Interviewer: The target is the flagellar protein FliT from Marinomonas spartinae: MLDTAYLVELTDELEASVQGQDVDSILQFCEQHDAFIRSIQPSNDAGVNQAIKEFAQVHQRALELVENLHTVMQNELFKSTKTRQGVIQYKGVKHAK

The starting design is a 63-residue minibinder: MSFSEVKDFIQEIIEKDDPEDIIEVIIVLSDAIRFLAKSGNPKTEAVVAFLERELEKIEKRNQ

Where do they meet?

Designer: On a mostly helical face of FliT. The binder's second helix lies across hydrophobic target residues, including Leu27, Ile40, Ile52 and Leu63, and pairs charges with target Glu31, Asp34 and Arg38. Its first helix follows the target from Lys53 to Glu67. All structures and effects on binding here are computed predictions, not measurements.

Interviewer: What is your verdict on the first round, F3Y with R34Y: a help, a hindrance, or neither?

Designer: Neither, by prediction, so the start remains the running best. In the first helix, Tyr3 keeps phenylalanine's contact with target Glu67 but loses Leu63. In the second, Tyr34 gives up arginine's salt bridge to target Asp34 and rests against Leu27 and Glu31.

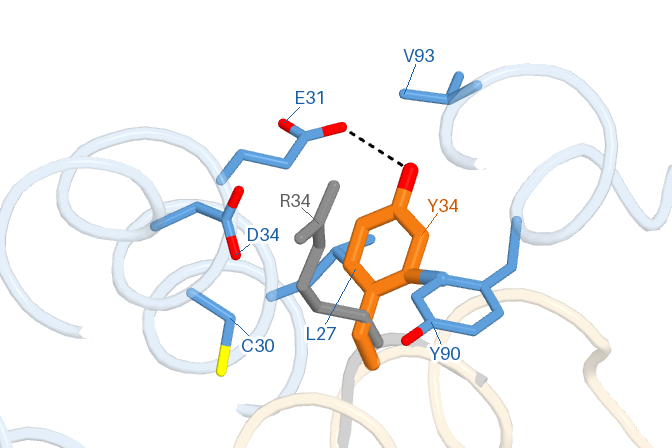
R34Y near target Leu27, Cys30, Glu31 and Asp34, with the old side chain gray, the new one orange and target residues blue. Only one of the repeated predictions is pictured each time, with dashes for its possible hydrogen bonds; the text follows the consensus of the predictions, so the two can differ.

Interviewer: Do F3L and I23V make the binder less effective?

Designer: No, it is predicted to be equally effective. Leu3 also lets go of target Leu63. Val23, early in the second helix, is one carbon smaller than isoleucine yet reaches the same target residues: Ile40, Gln41, Pro42 and Ile52.

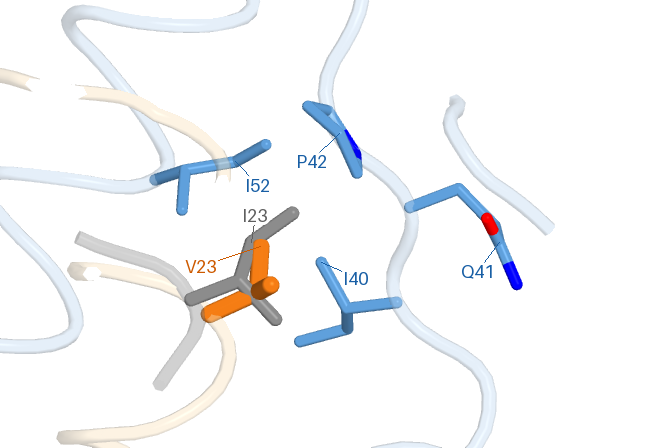
I23V beside target Ile40, Gln41, Pro42 and Ile52.

Interviewer: Do E15Y and D17H favour binding or disfavour it?

Designer: Neither, the prediction suggests. Binder position 15 only grazes target Lys53, as glutamate or tyrosine. In the following loop, His17 loses aspartate's packing and salt bridge with that lysine, so this charge pair seems dispensable.

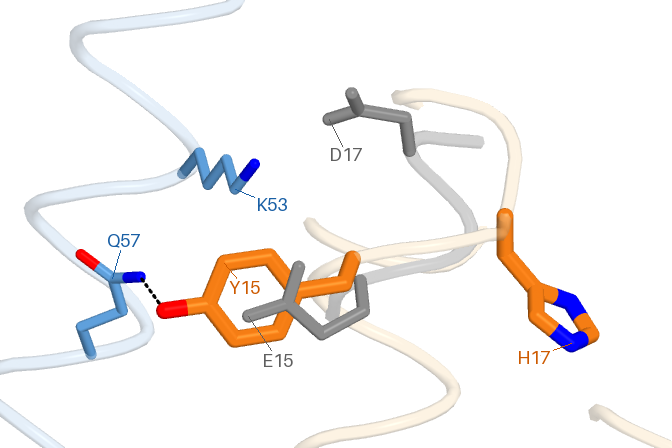
D17H and E15Y with target Lys53 and Gln57.

Interviewer: Does the binder bind better with F3Y and I23A?

Designer: No, about the same in the model. Tyr3 again loses target Leu63, and Ala23 retains only target Ile40. Meanwhile binder Ile26 picks up target Ile52, and binder Ile27 and Ser30 reach target Ile37, so neighbours may compensate for the smaller side chain.

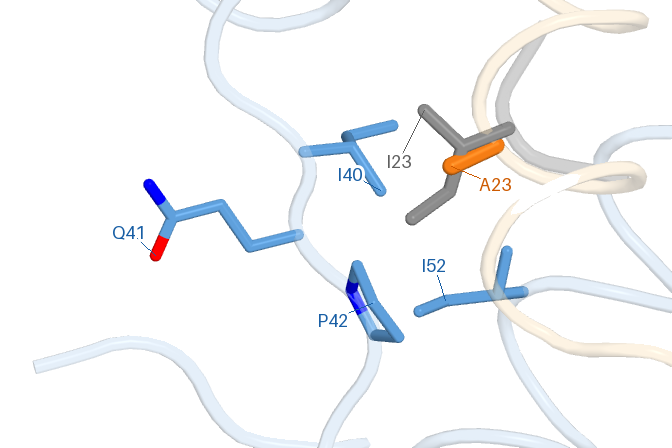
I23A with target Ile40, Gln41, Pro42 and Ile52.

Interviewer: In which direction does A46N push binding?

Designer: Nowhere; predicted binding stays put. Position 46 is in the binder's third helix, and neither alanine nor asparagine makes lasting contact with FliT from there.

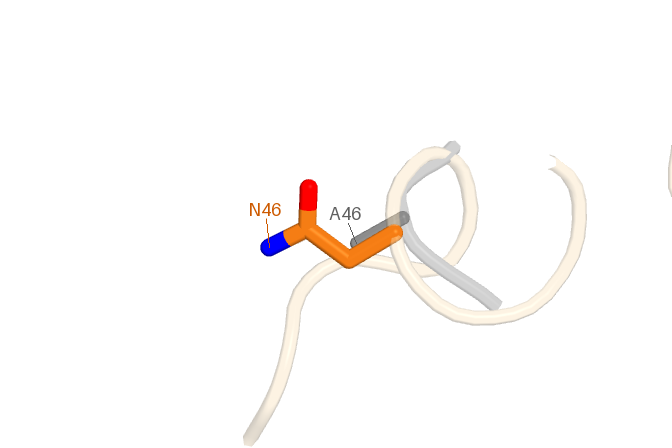
A46N, with no target residue near enough to be drawn.

Interviewer: Q11Y with I33Y: keep or toss?

Designer: Either, as computed binding is about level; the start stays. Binder position 11 just brushes target Gln60 before and after. In the second helix, Tyr33 keeps isoleucine's partners, adds target Leu27 and Val66, and hydrogen-bonds to the target backbone at His59 and Leu63. Binder Phe3, Lys7 and Leu29 lose contacts, though, which may offset the additions.

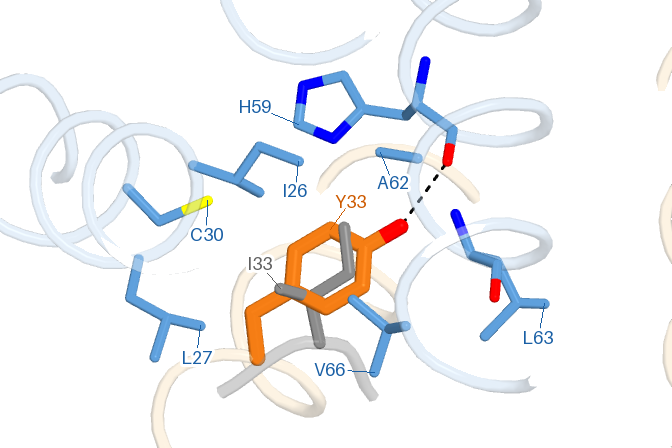
I33Y among target Ile26, Leu27, Cys30, His59, Ala62, Leu63 and Val66.

Interviewer: Is R34K a help, a hindrance, or neither?

Designer: A help to predicted binding, and it becomes the running best. Lys34 keeps arginine's salt bridge to target Asp34 and its packing against Leu27 and Cys30, and adds Glu31. It still sits near the like charge of target Arg38. Elsewhere, binder Lys38 reaches target Leu27, binder Ile27 meets target Ile37, and binder Gln11 hydrogen-bonds to target Gln60. Perhaps lysine's smaller tip fits this patch more easily while supplying the same charge.

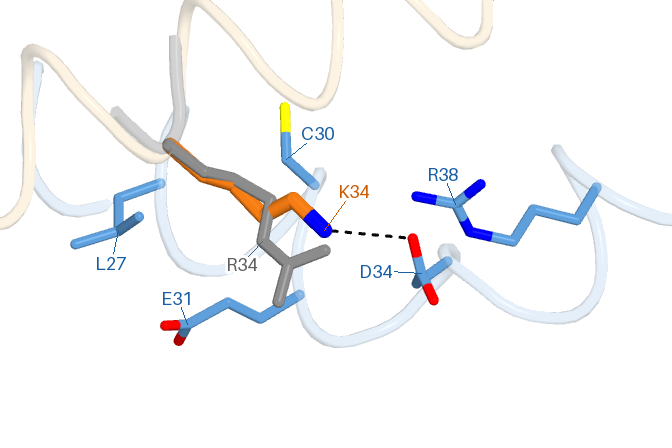
R34K with target Leu27, Cys30, Glu31, Asp34 and Arg38.

Interviewer: On that background, do P19V and S39G render the binder less effective?

Designer: No, it is expected to do equally well. At the start of the second helix, Val19 keeps proline's contacts with target Pro42 and Asn49 and adds Ile52. In the binder's loop, Gly39 loses only serine's faint touch on target His70. Neither is carried forward.

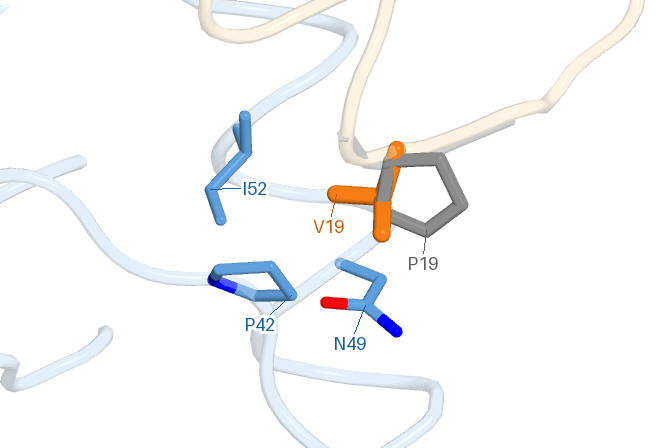
P19V beside target Pro42, Asn49 and Ile52.

Interviewer: Do F3H and K34Y favour binding or disfavour it?

Designer: They disfavour it, in the prediction. His3 trades phenylalanine's packing against target Leu63 and Glu67 for a hydrogen bond to Glu67. Tyr34 hydrogen-bonds to target Glu31 but loses Cys30 and the Asp34 salt bridge, and binder Lys38 loses its bridge to Glu31. Undoing lysine's advantage could explain the drop, though His3 may contribute.

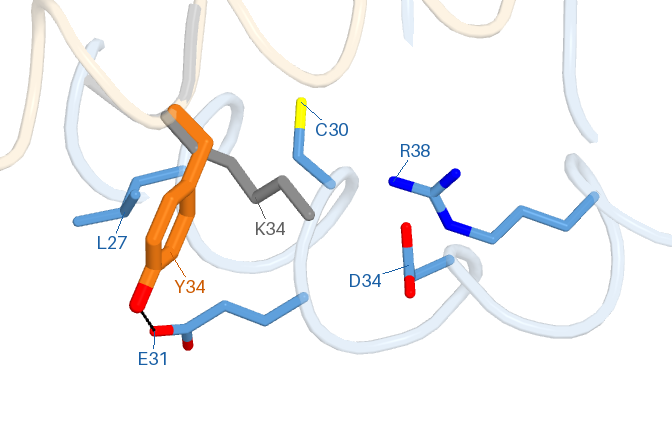
K34Y with target Leu27, Cys30, Glu31, Asp34 and Arg38.

Interviewer: Is binding better with E15Q?

Designer: No, it is modelled as about the same. Binder Glu15 has no stable partner in the running best, and neutral glutamine only skims target Lys53 and Gln57. Binder Gln11 loses its hydrogen bond to target Gln60 at no evident cost.

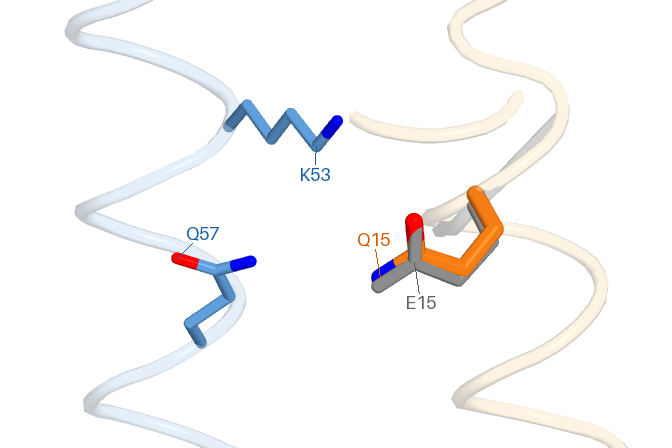
E15Q near target Lys53 and Gln57.

Interviewer: Which way do F3P and T44W push binding?

Designer: Downward, by prediction. Pro3 loses phenylalanine's hold on target Leu63 and Glu67. In the third helix, Trp44 leans on target Glu67, which threonine hardly reaches. The lost packing or tryptophan's bulk could be responsible; this round cannot separate them.

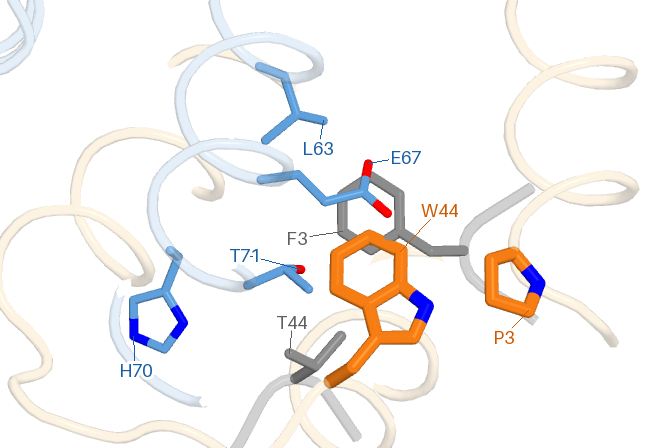
F3P and T44W with target Leu63, Glu67, His70 and Thr71.

Interviewer: I23L with K38L: keep or toss?

Designer: Either; predicted binding is unaffected, and the running best stands. Leu23 covers the same target residues as its isomer, isoleucine. At the end of the second helix, Leu38 keeps lysine's contact with target Leu27 but gives up the salt bridge to Glu31, which suggests that bridge is not essential.

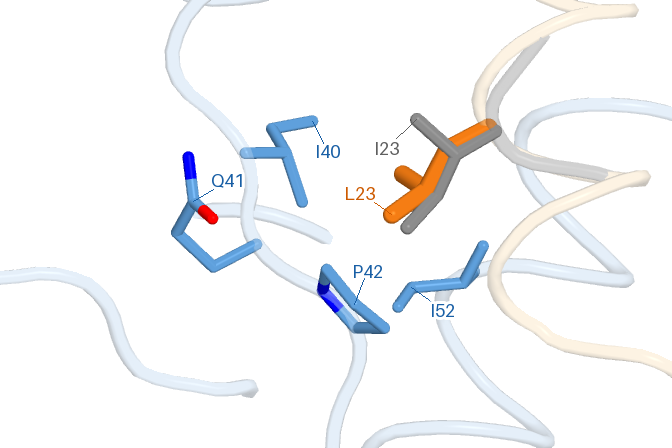
I23L against target Ile40, Gln41, Pro42 and Ile52.

Interviewer: What is your verdict on L29Q with I33W?

Designer: Neither help nor hindrance, as computed. Midway along the second helix, Leu29 lies against target His59, Gln60 and Leu63. Glutamine keeps His59 and hydrogen-bonds to Gln60 and the backbone of target Ala56, possibly making up for lost packing. Trp33 leaves target His59 and Leu63 while spreading onto Val23, Ile26, Leu27 and Val66. That hydrophobic patch appears to have room for a large ring.

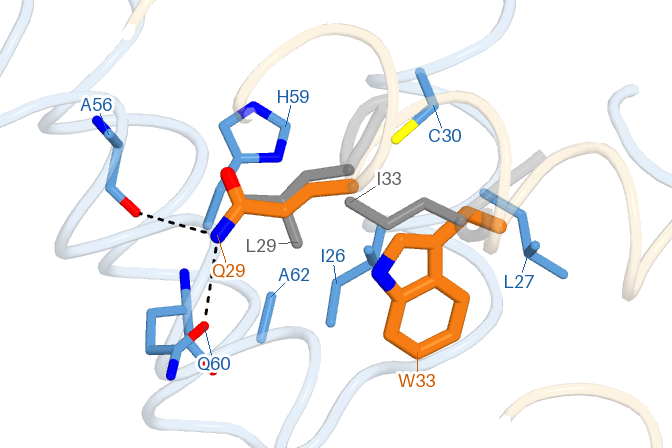
I33W and L29Q among target Ile26, Leu27, Cys30, Ala56, His59, Gln60 and Ala62.

Interviewer: Do I23F and S39T leave the binder less effective?

Designer: Yes, less effective in the model. Phe23 still meets target Ile40, Gln41 and Pro42 but loses Ile52, while Thr39 drops a marginal contact with target His70. Alanine at binder position 23 also loses Ile52 without a penalty, so I suspect the ring's bulk, although the substitution is not isolated.

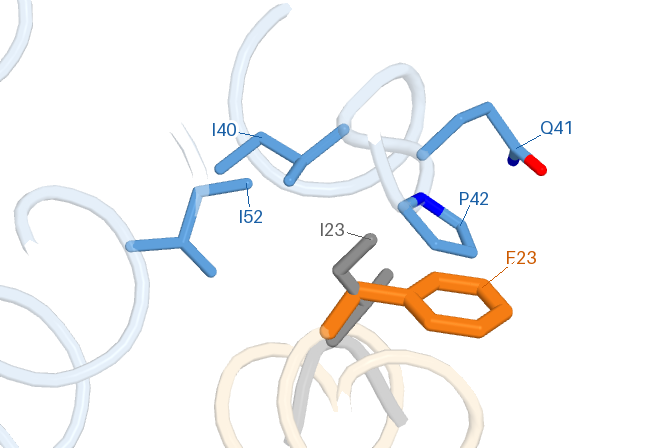
I23F beside target Ile40, Gln41, Pro42 and Ile52.

Interviewer: Does A37E favour binding or disfavour it?

Designer: Neither, it seems from the prediction. Late in the second helix, Glu37 keeps alanine's contact with target Leu27 and is long enough to hydrogen-bond to His70. Other contacts come and go, with binder Lys34 losing target Leu27, and no net benefit emerges.

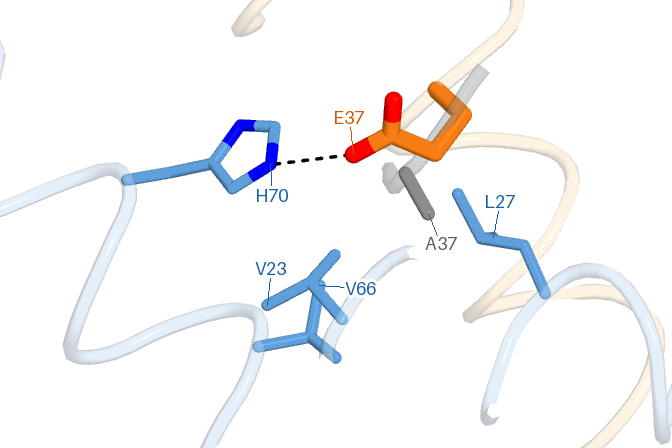
A37E with target Val23, Leu27, Val66 and His70.

Interviewer: Does the binder do better with K7R?

Designer: No, predicted binding is about the same. In the first helix, Arg7 preserves lysine's salt bridge to target Glu64 and the backbone hydrogen bond with Gln60, though it no longer packs against Glu64. Either positive side chain seems to serve.

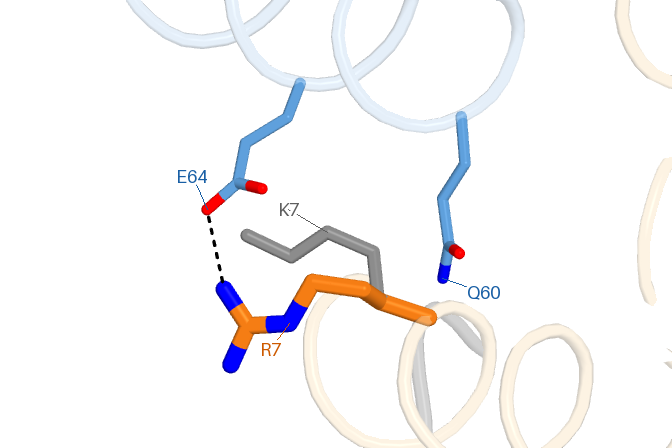
K7R near target Gln60 and Glu64.

Interviewer: In which direction do K7M and I10V push binding?

Designer: Upward, by prediction, and both join R34K in the running best. Met7 gives up the salt bridge to target Glu64 but keeps the packing there and the backbone hydrogen bond, and now also lies against target Gln60 and Leu63. One turn along, Val10 touches target Gln60 as isoleucine does. Binder Phe3 gains target Glu64, and binder Thr44 gains target Glu67. A flexible, nonpolar methionine plausibly suits the surface around Leu63, and the smaller valine may help the helix settle, but the credit belongs to the pair.

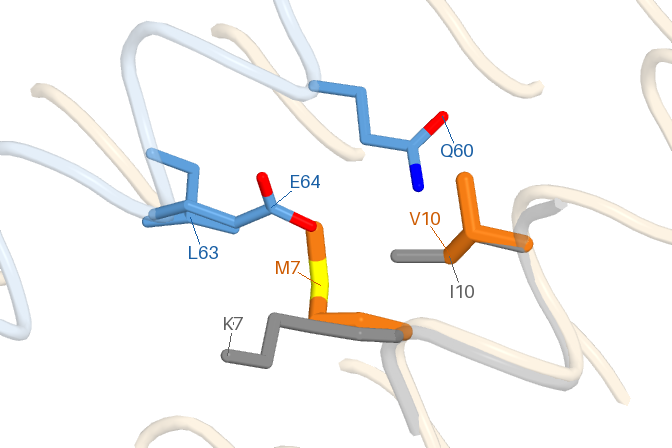
K7M and I10V with target Gln60, Leu63 and Glu64.

Interviewer: E15D with I23W: keep or toss?

Designer: Toss; computed binding worsens. In this running best, binder Glu15 forms a salt bridge with target Lys53, which the shorter aspartate loses. Trp23 keeps target Ile40 and Pro42 but loses Gln41 and Ile52. That echoes phenylalanine and suggests a poor fit for rings, though the lost bridge may matter too.

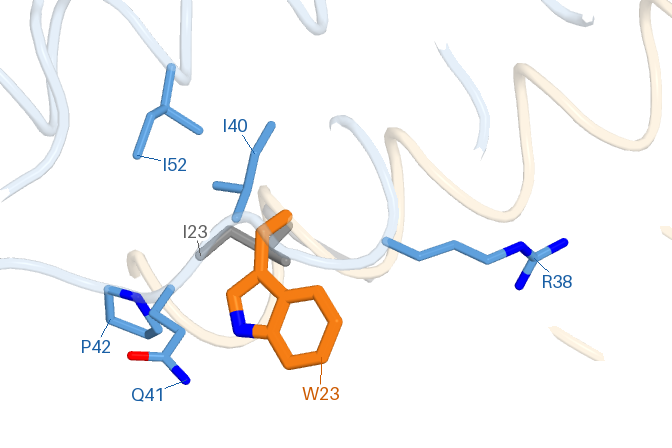
I23W among target Arg38, Ile40, Gln41, Pro42 and Ile52.

Interviewer: Is P19T a help, a hindrance, or neither?

Designer: Neither, really, in the prediction. Like valine, the similarly branched Thr19 keeps target Pro42 and Asn49 and adds Ile52, while binder Asp17 stops packing against target Lys53. The running best is unchanged.

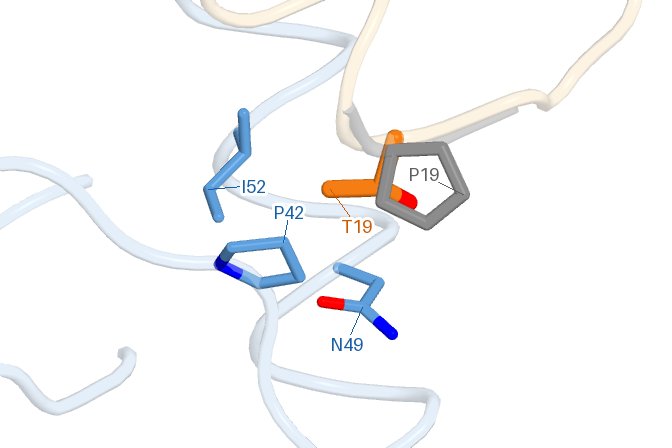
P19T beside target Pro42, Asn49 and Ile52.

Interviewer: Which design is best overall?

Designer: The one carrying K7M, I10V and R34K. It is predicted to bind far better than the start, and its interface is modelled with confidence. Its sequence is: MSFSEVMDFVQEIIEKDDPEDIIEVIIVLSDAIKFLAKSGNPKTEAVVAFLERELEKIEKRNQ

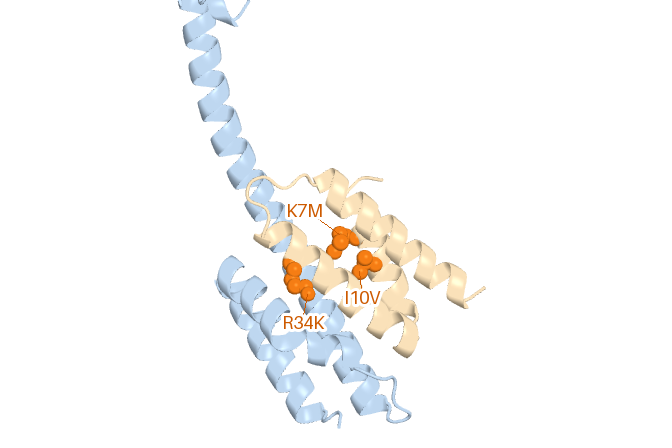
The final complex, with the target pale blue, the binder pale orange, and the K7M, I10V and R34K side chains as orange spheres.

Interviewer: So what does this target want from a binder?

Designer: The predictions favour a hydrophobic face on the second helix, with charged residues alongside. Binder Ile22, Ile23, Ile26, Leu29, Ile33 and Leu36 form that face, although positions 22, 26 and 36 are never varied. At binder position 34, lysine does better than arginine, packing against target Leu27, Cys30 and Glu31 while pairing with Asp34. On the first helix, the preferred combination is Met7 with Val10, facing the target stretch from Gln60 to Glu64.

Binder position 23 suits an aliphatic side chain, from alanine to isoleucine or leucine. Phenylalanine and tryptophan there are best avoided, as are proline and histidine at position 3, where phenylalanine, tyrosine and leucine all serve. Each of those warnings comes from a paired substitution, so each is an inference.

Binder positions 19, 33, 37 and 46 tolerate the replacements tried. At the first three, new contacts appear without any gain in predicted binding, so an added contact alone is a poor reason to keep a substitution.